Interface substitutions in an antibody Fv against choline-binding protein A

The starting design is an antibody Fv modelled with its CDR loops against the strands and loops of choline-binding protein A from Lachnospiraceae, possibly a single domain of that protein. All structures and outcomes here come from computation, and no affinity has been measured.

Target: MFAVVPAFASPEHAKTGNFSWVTTNNSWVAYNEQGGLATGWIKYHDNIYYLNKSGVMKTGWIKEDNNWYYLKEDSGELITNQWVDNYYLDATGKMAKIR

Starting design: VH: QVQLQQSGTELVMPGASVKMSCKASGYIFKIAEIHWVKQRPGQGLEWIGSIYPIVGLTSHNEKFKGKATLTVDESSSTAYMQLSSLTSEDSAVYFCSRTLPPRSGMDYWGQGTSVTVSS VL: DIVLTQSPAILSVSPGERVSFSCRASQNIISVLHWYQQRTNESPRLIIKYASTLESGIPSRFSGSGSGTDFTLSINSVESEDIADYYCQQSYSYPLTFGGGTKLELK

Folding the sequences together gives this model.
């Protein structure tokens, strides 16, 4: 019954690798070093990204494992340690405060 | 250190074809999209098209479909562009460049290949 | 295709002056706009990415701003080495497109 569910769905456990980014019609995917599509949290150079279960890069607000995260609209990079509108993203990227 | 080394100057006849190369070093070739950019003397930059080496997928500026053919050879870490049916309008410097993260800028450029089409 | 319109075509300034380059997109491109410097007989060089992020190794006198359709590149104190053509380029959608360029001259 276990289709594809990451054992951990957090930026702290992002997979690091030399991913190959490709787009069709502004829908970005990342190939891992084995040639398969990456899913979940990945770390590419100094930045963290999120790919949904279909391998598509997400932007904006997402909810994973009961936590809210924000991915930049232009680049898809995870925001940490700063405010996005009225919401604060902590060092791990979790929305932790409202003002 | 990332480097894109382009092939040398081409002097060609109208109606001929030319194939130029862009050899990558200092990074894993398949991870970057390779772009080709045209610049006529004294003029601006014009995007021709690009190729994703990992999957061989290409995109072209509509103006250059049928004119430019983009390929790669992963074993030599080299991208190629062939220009066909050359005219004086094709006389230009042609650059290759790369992009890595989604929607990123072209962070490294080759030195350019000059093509002169003479009658 | 997304058209990028750069103005003016030529900027002539004295050394030490602040200068600004304009790039206007034909549609909203968020902040997916990049700036390049090209000195005579050289390849273009990325200076600003994603509208406002300074590329590593570029002097801090360069800055970028804007989002949506209106973008600005600024040099807060022009130096002689800044003599070049400057291009904006969008990566929001294919085909990728460049602006027509702005030539910077010193007097």
């Amino acid at each position: 019954m276990f289709a594809v569910v990451p054992a951990f769905a957090s930026p702290e456990h992002a997979k690091t690798g030399n991913f190959s980014w490709v787009t069709t019609n502004n829908s970005w995917v990342a190939y891992n070093e084995q040639g398969g599509l990456a899913t979940g949290w990945i770390k590419y150079h100094d930045n963290i990204y999120y790919l949904n279960k279909s391998g598509v890069m997400k932007t904006g607000w997402i909810k994973e494992d009961n936590n809210w995260y924000y991915l930049k609209e232009d680049s898809g990079e995870l925001i940490t340690n700063q405010w996005v509108d009225n919401y604060y993203l902590d060092a791990t990227g979790k929305m932790a405060k409202i003002r | 250190q990332v480097q894109l080394q382009q092939s040398g100057t081409e002097l060609v006849m109208p109606g001929a074809s030319v194939k130029m190369s862009c050899k990558a070093s200092g990074y894993i070739f398949k991870i970057a999209e390779i772009h080709w950019v045209k610049q006529r003397p004294g003029q601006g930059l014009e995007w021709i098209g690009s190729i994703y080496p990992i999957v061989g997928l290409t995109s072209h500026n509509e103006k250059f479909k049928g004119k430019a053919t983009l390929t790669v050879d992963e074993s030599s870490s080299t991208a190629y562009m062939q220009l066909s049916s050359l005219t004086s309008e094709d006389s230009a410097v042609y650059f290759c460049s790369r992009t890595l993260p989604p929607r990123s800028g072209m962070d490294y450029w080759g030195q350019g290949t000059s093509v002169t089409v003479s009658s | 295709d997304i058209v990028l319109t750069q103005s003016p075509a030529i900027l002539s300034v004295s050394p030490g002056e602040r200068v600004s380059f304009s790039c206007r997109a034909s549609q909203n491109i968020i902040s997916v706009l990049h700036w390049y410097q090209q000195r005579t007989n050289e390849s273009p060089r990325l200076i600003i990415k994603y509208a406002s992020t300074l590329e590593s190794g570029i002097p801090s006198r360069f800055s970028g701003s804007g989002s949506g359709t209106d973008f600005t590149l600024s040099i807060n104190s022009v130096e002689s080495e800044d003599i070049a053509d400057y291009y904006c380029q969008q990566s929001y959608s294919y085909p990728l497109t460049f602006g027509g360029g702005t030539k910077l001259e010193l007097k």

H: and L: mark the binder's heavy and light chains, each numbered sequentially, and unprefixed residues belong to the target. CDR-H1 lies along N18, F19 and S20, while CDR-H2 covers S20, W21, V22 and Y31. In CDR-H3, H:P102 sits against W21, W28 and M57, and H:R103 against W28. The light chain reaches T23, D74 and S75. Each candidate is made from, and compared with, the working design, meaning the best one so far.

Candidate 1. H:A32G alters a CDR-H1 residue with no stable target contact, and H:R103G removes the side chain resting on W28. The candidate is predicted to bind far worse and is dropped. No reliable pose emerges. Lost cover on W28 is a plausible cause, although either glycine could also loosen its loop.

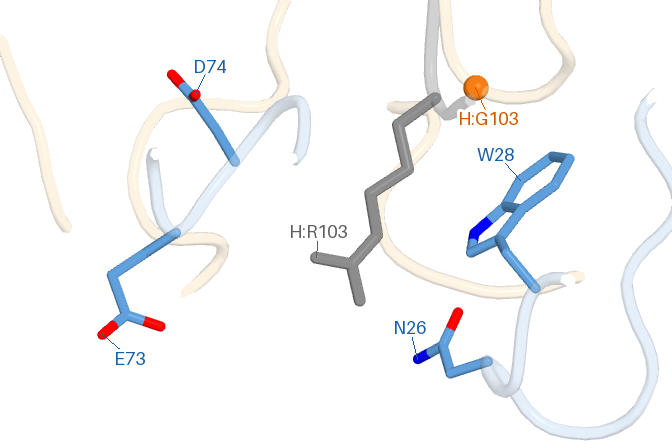
H:R103G is overlaid on the earlier pose near W28, E73 and D74, with the old side chain gray, the new one orange and target residues blue. In every panel, a dashed line is a polar contact in that particular model; the text follows the consensus of the predictions, so the two can differ.

Candidate 2. H:Y52F takes the hydroxyl from a ring lying against W21 and V22, while H:R103A shortens the arginine on W28. Predicted binding is much worse, so the starting design stays. The complex again has no dependable pose. Truncation of H:R103 is the common factor with candidate 1, but the phenylalanine may contribute.

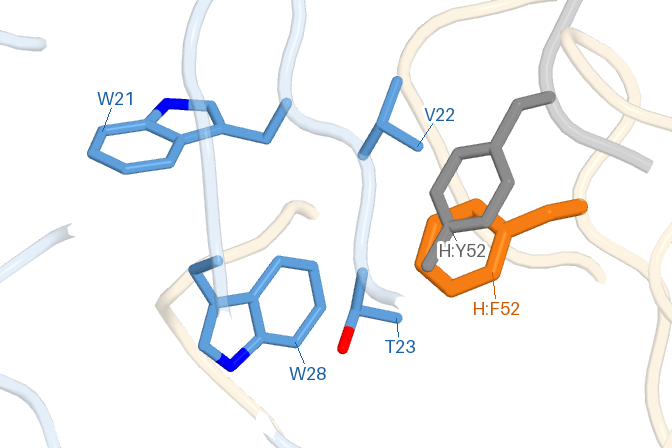
H:Y52F is shown with W21, V22, T23 and W28.

Candidate 3. H:I54E puts an acid where isoleucine touches S20 and Y31, and L:Y92T changes a CDR-L3 residue without a lasting contact. This pair is predicted to bind far worse and is discarded. The Fv finds no clear placement. Partly burying a charge beside Y31 could be costly, or the light-chain tyrosine may support its own loop.

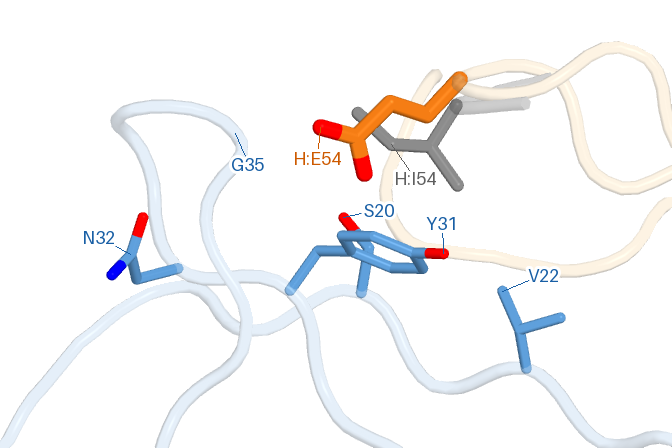
H:I54E is overlaid on the earlier pose near S20, V22 and Y31.

Candidate 4. H:I31N replaces the isoleucine against N18 and F19, and H:P102D replaces the proline against W21, W28 and M57. The result is predicted to bind much worse and is not kept. Its pose is uncertain. Both substitutions make nonpolar contacts polar, and aspartate seems especially ill suited to a patch of tryptophan and methionine.

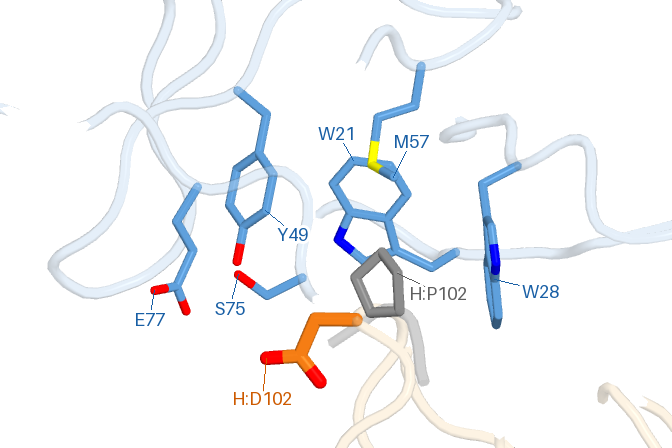
H:P102D is overlaid on the earlier pose near W21, W28, Y49 and M57.

Candidate 5. In CDR-H2, H:Y52V shrinks the residue touching W21 and V22, and H:I54N replaces the one touching S20 and Y31. The candidate is predicted to bind better and becomes the working design. H:V52 keeps the V22 contact, and H:N54 hydrogen-bonds to S20. H:L57 now reaches V22 and H:L100 reaches H45, while H:I31 trades its F19 contact for a backbone hydrogen bond to Y44. The smaller residue and neutral amide may let the heavy chain settle differently, though their contributions cannot be separated.

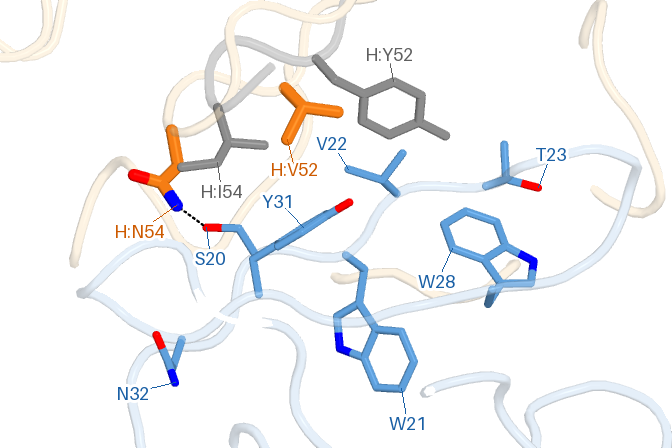
H:Y52V and H:I54N are shown with S20, W21, V22 and Y31.

Candidate 6. H:I31G removes a side chain that lies against N18, at a position whose backbone bonds to Y44. Binding is predicted to be worse, and the isoleucine stays. Glycine preserves the backbone bond but loses N18. This lone substitution suggests that the side chain adds useful packing or steadies CDR-H1.

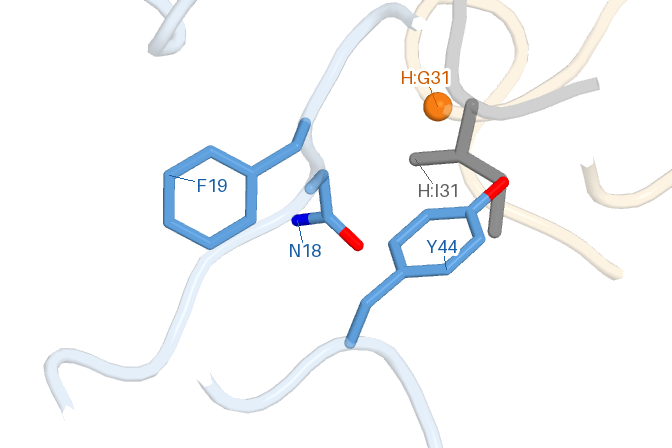
H:I31G is shown with N18, F19 and Y44.

Candidate 7. H:P102V replaces the proline now nestled among W21, W28, Y49 and M57, and L:S93T enlarges a serine that grazes N26. Despite their modest size, the substitutions are predicted to make binding far worse, and both are dropped. No convincing pose remains. Valine is nonpolar, so proline's ring shape or backbone restraint may be what matters, although the threonine could share responsibility.

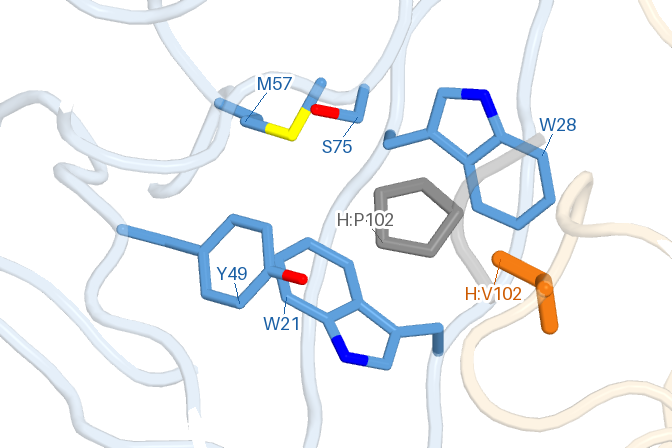
H:P102V is overlaid on the earlier pose near W21, W28, Y49 and M57.

Candidate 8. H:K30L replaces a lysine that forms a salt bridge with E33 and a backbone hydrogen bond to S20. L:I30Y enlarges a CDR-L1 residue that just brushes E73. The candidate is predicted to bind much worse and is set aside. H:L30 keeps the backbone bond and touches N18, while L:Y30 makes no persistent contact. The missing charge pair with E33 is the likeliest explanation.

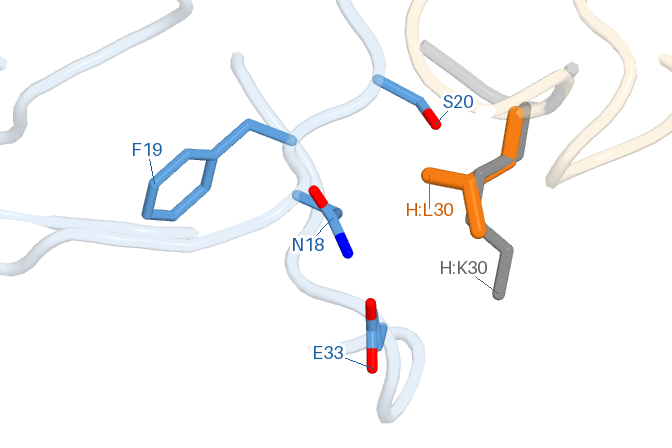
H:K30L is shown with N18, F19, S20 and E33.

Candidate 9. H:K30Y changes the same E33-paired lysine, and H:I31Q changes its neighbour, which contacts N18 and Y44. Predicted binding is far worse, leaving the working design unchanged. The tyrosine lies against N18 and E33, the glutamine hydrogen-bonds to N18 and touches Y44, and both backbone bonds survive. However, the salt bridge is gone and H:I28 leaves N18. The added contacts apparently do not offset these losses.

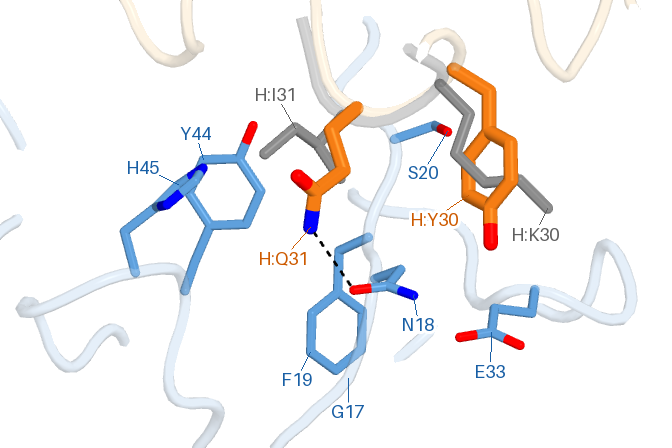
H:K30Y and H:I31Q are shown with N18, S20, E33 and Y44.

Candidate 10. H:I28H replaces the CDR-H1 isoleucine against N18, and H:P101G removes a CDR-H3 proline touching W21 and W28. Together they are predicted to bind better, and both are carried forward. H:H28 stays against N18 and hydrogen-bonds to both N18 and E33, while the backbone of H:G101 bonds to Y44. Histidine plausibly suits these polar partners and glycine may free the backbone to reach Y44, but neither is tested alone.

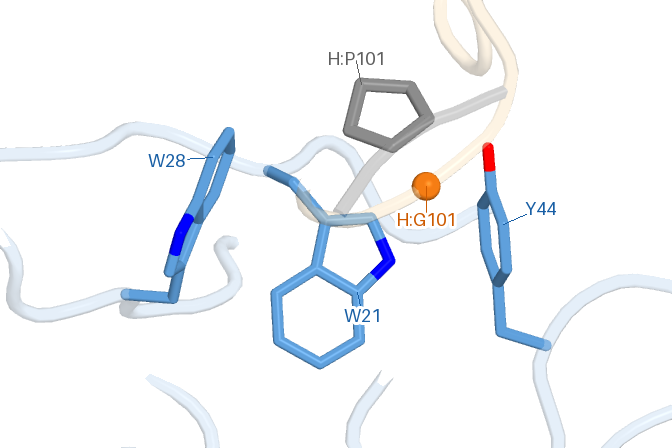
H:P101G is shown with W21, W28 and Y44.

Candidate 11. H:H28F replaces the histidine bonded to N18 and E33, and L:I30Q replaces an isoleucine now resting on E73. This candidate is predicted to bind worse and is not retained. Phenylalanine still touches N18 but cannot make the hydrogen bonds, and the glutamine only skims E73. The histidine's polar atoms probably matter, although the weakened light-chain contact may also count.

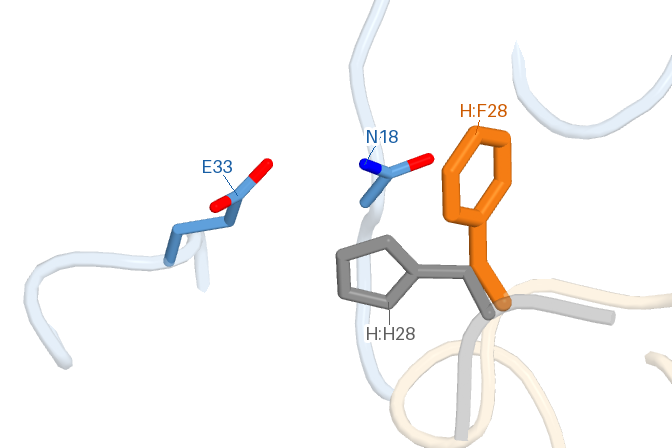
H:H28F is shown with N18 and E33.

Candidate 12. H:I31F and H:R103W introduce aromatic rings in place of the isoleucine against N18 and Y44 and the arginine against W28. Worse binding is predicted, so neither is adopted. H:F31 touches N18, F19, S20 and E33, and H:W103 spans W28, M57, T59, D74 and S75. H:L100 gains a backbone bond to Y44, and L:S31 meets D74. Yet the hydrogen bonds of H:H28 and H:G101 disappear, suggesting that the added bulk displaces more useful interactions.

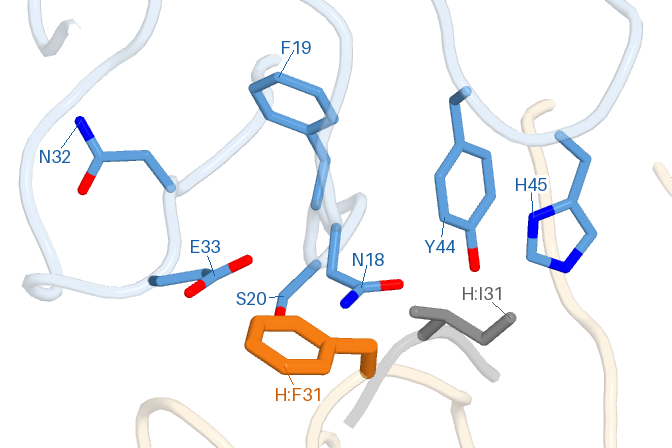
H:I31F is shown with N18, F19, S20, E33 and Y44.

Candidate 13. H:R103E reverses the charge of the residue lying on W28. On its own, it is predicted to make binding far worse, and arginine is retained. The model yields no trustworthy pose. Glutamate probably covers W28 poorly and is repelled by nearby E73 and D74. Of the replacements tried here, only tryptophan retains a clear pose, consistent with a need for a large side chain that is not acidic.

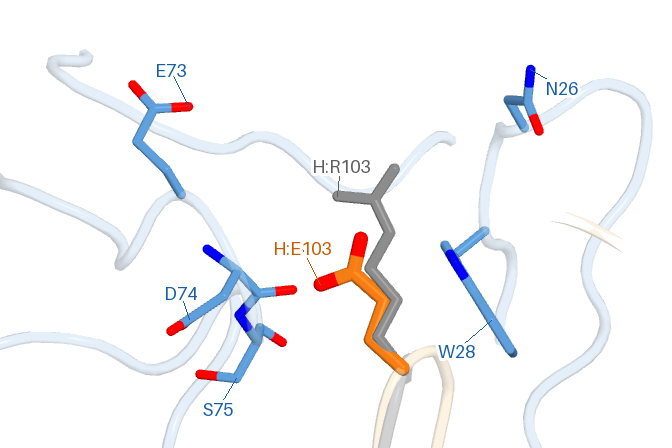
H:R103E is overlaid on the earlier pose near W28, E73, D74 and S75.

Candidate 14. H:I31T shortens the side chain against N18 and Y44, and H:P102A shrinks the residue among W21, W28, Y49 and M57. The pair is predicted to bind much worse and is dropped. Threonine keeps N18 and the backbone bond to Y44 but loses its packing on that tyrosine. Alanine reaches only W28 and M57. Reduced contact with aromatic residues at both sites is the likely cost.

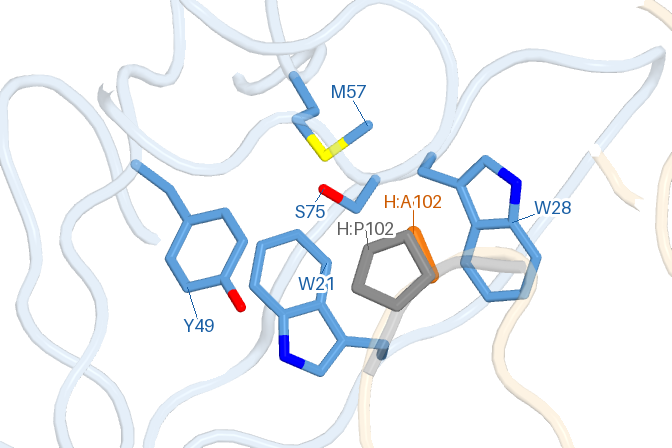
H:P102A is shown with W21, W28, Y49 and M57.

Candidate 15. H:G101F adds a ring at a position that contacts Y44 through a backbone hydrogen bond. The substitution is predicted to improve binding, and this candidate becomes the working design. H:F101 lies against Y44 and H45, and H:L100 takes over backbone bonding to Y44. H:I31 regains F19 and switches its backbone bond from Y44 to S20, while H:H28 loses its bond to N18. The phenylalanine probably fills space beside the target rings that glycine leaves empty.

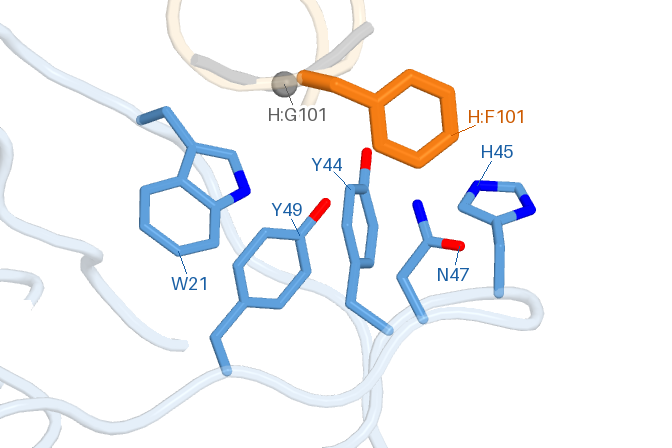
H:G101F is shown with W21, Y44, H45 and Y49.

Candidate 16. H:V52Y and H:F101P restore the starting residues in place of the valine on V22 and the phenylalanine on Y44 and H45. The reversion is predicted to bind far worse and is discarded. Tyrosine touches W21 instead of V22, and proline hardly reaches Y44 and Y49. H:I31 leaves F19 for H45 and a backbone bond to Y44, while H:H28 and H:K30 lose their hydrogen bonds to E33. Lost aromatic packing and a shifted CDR-H1 may both contribute.

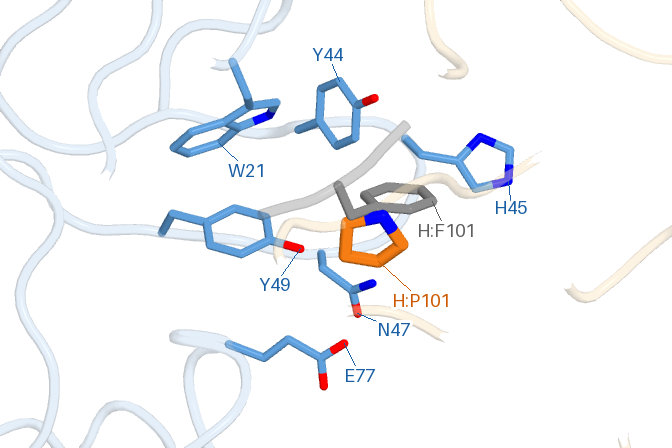
H:F101P is shown with W21, Y44, H45 and Y49.

Candidate 17. H:P102L replaces the proline among W21, W28, Y49 and M57, and L:Y94L replaces the CDR-L3 tyrosine against T23 and W28. Binding is predicted to be much worse, and neither is kept. The pose is unresolved. Both substitutions disturb the packing around W28, which may depend on ring shape as well as hydrophobicity.

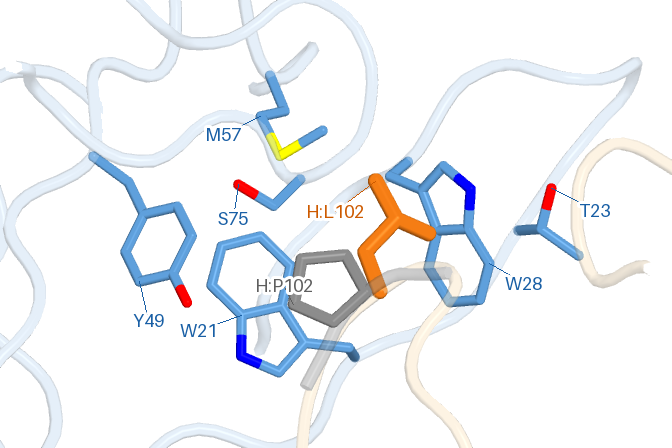
H:P102L is overlaid on the earlier pose near W21, W28, Y49 and M57.

Candidate 15 is the best overall. It carries H:I28H, H:Y52V, H:I54N and H:P101F, has a confidently modelled interface, and is predicted to bind far better than the starting design.

Final design: VH: QVQLQQSGTELVMPGASVKMSCKASGYHFKIAEIHWVKQRPGQGLEWIGSIVPNVGLTSHNEKFKGKATLTVDESSSTAYMQLSSLTSEDSAVYFCSRTLFPRSGMDYWGQGTSVTVSS VL: DIVLTQSPAILSVSPGERVSFSCRASQNIISVLHWYQQRTNESPRLIIKYASTLESGIPSRFSGSGSGTDFTLSINSVESEDIADYYCQQSYSYPLTFGGGTKLELK

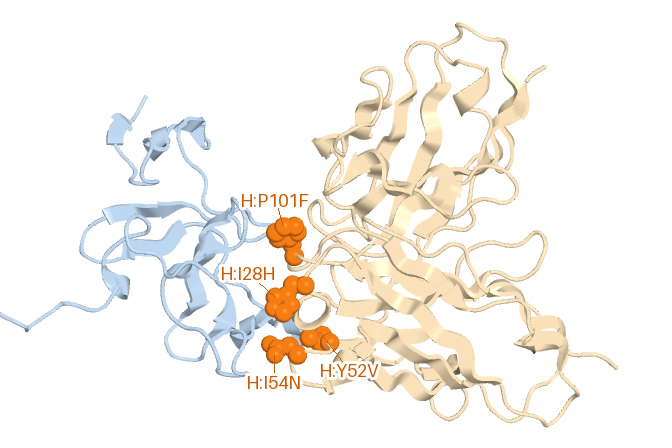
The final complex is shown with the target pale blue, the binder pale orange and side chains that differ from the start as orange spheres.

The predictions favor a CDR-H3 shaped to the target's aromatic surface: phenylalanine at H:101 against Y44 and H45, proline at H:102 among W21, W28, Y49 and M57, and arginine at H:103 lying on W28 and bonding to the E73 backbone. In CDR-H1 they favor histidine at H:28 and lysine at H:30 as polar partners for E33, with isoleucine at H:31 against N18, F19 and Y44. In CDR-H2 they favor a compact valine at H:52 on V22, paired with asparagine at H:54 bonding to S20 and the N32 backbone. The light chain keeps its original contacts, including L:Y94 on T23 and W28 and L:Y50 on D74 and S75.

The predictions argue against an acid at H:103, and probably at H:54 and H:102, against replacing H:P102 or H:K30, and against shrinking H:I31 or H:R103. Bulk that adds contacts while displacing hydrogen bonds also appears unhelpful. The evidence is firmest at H:31, H:101 and H:103, where single substitutions are tested, and the other preferences are inferred from paired changes.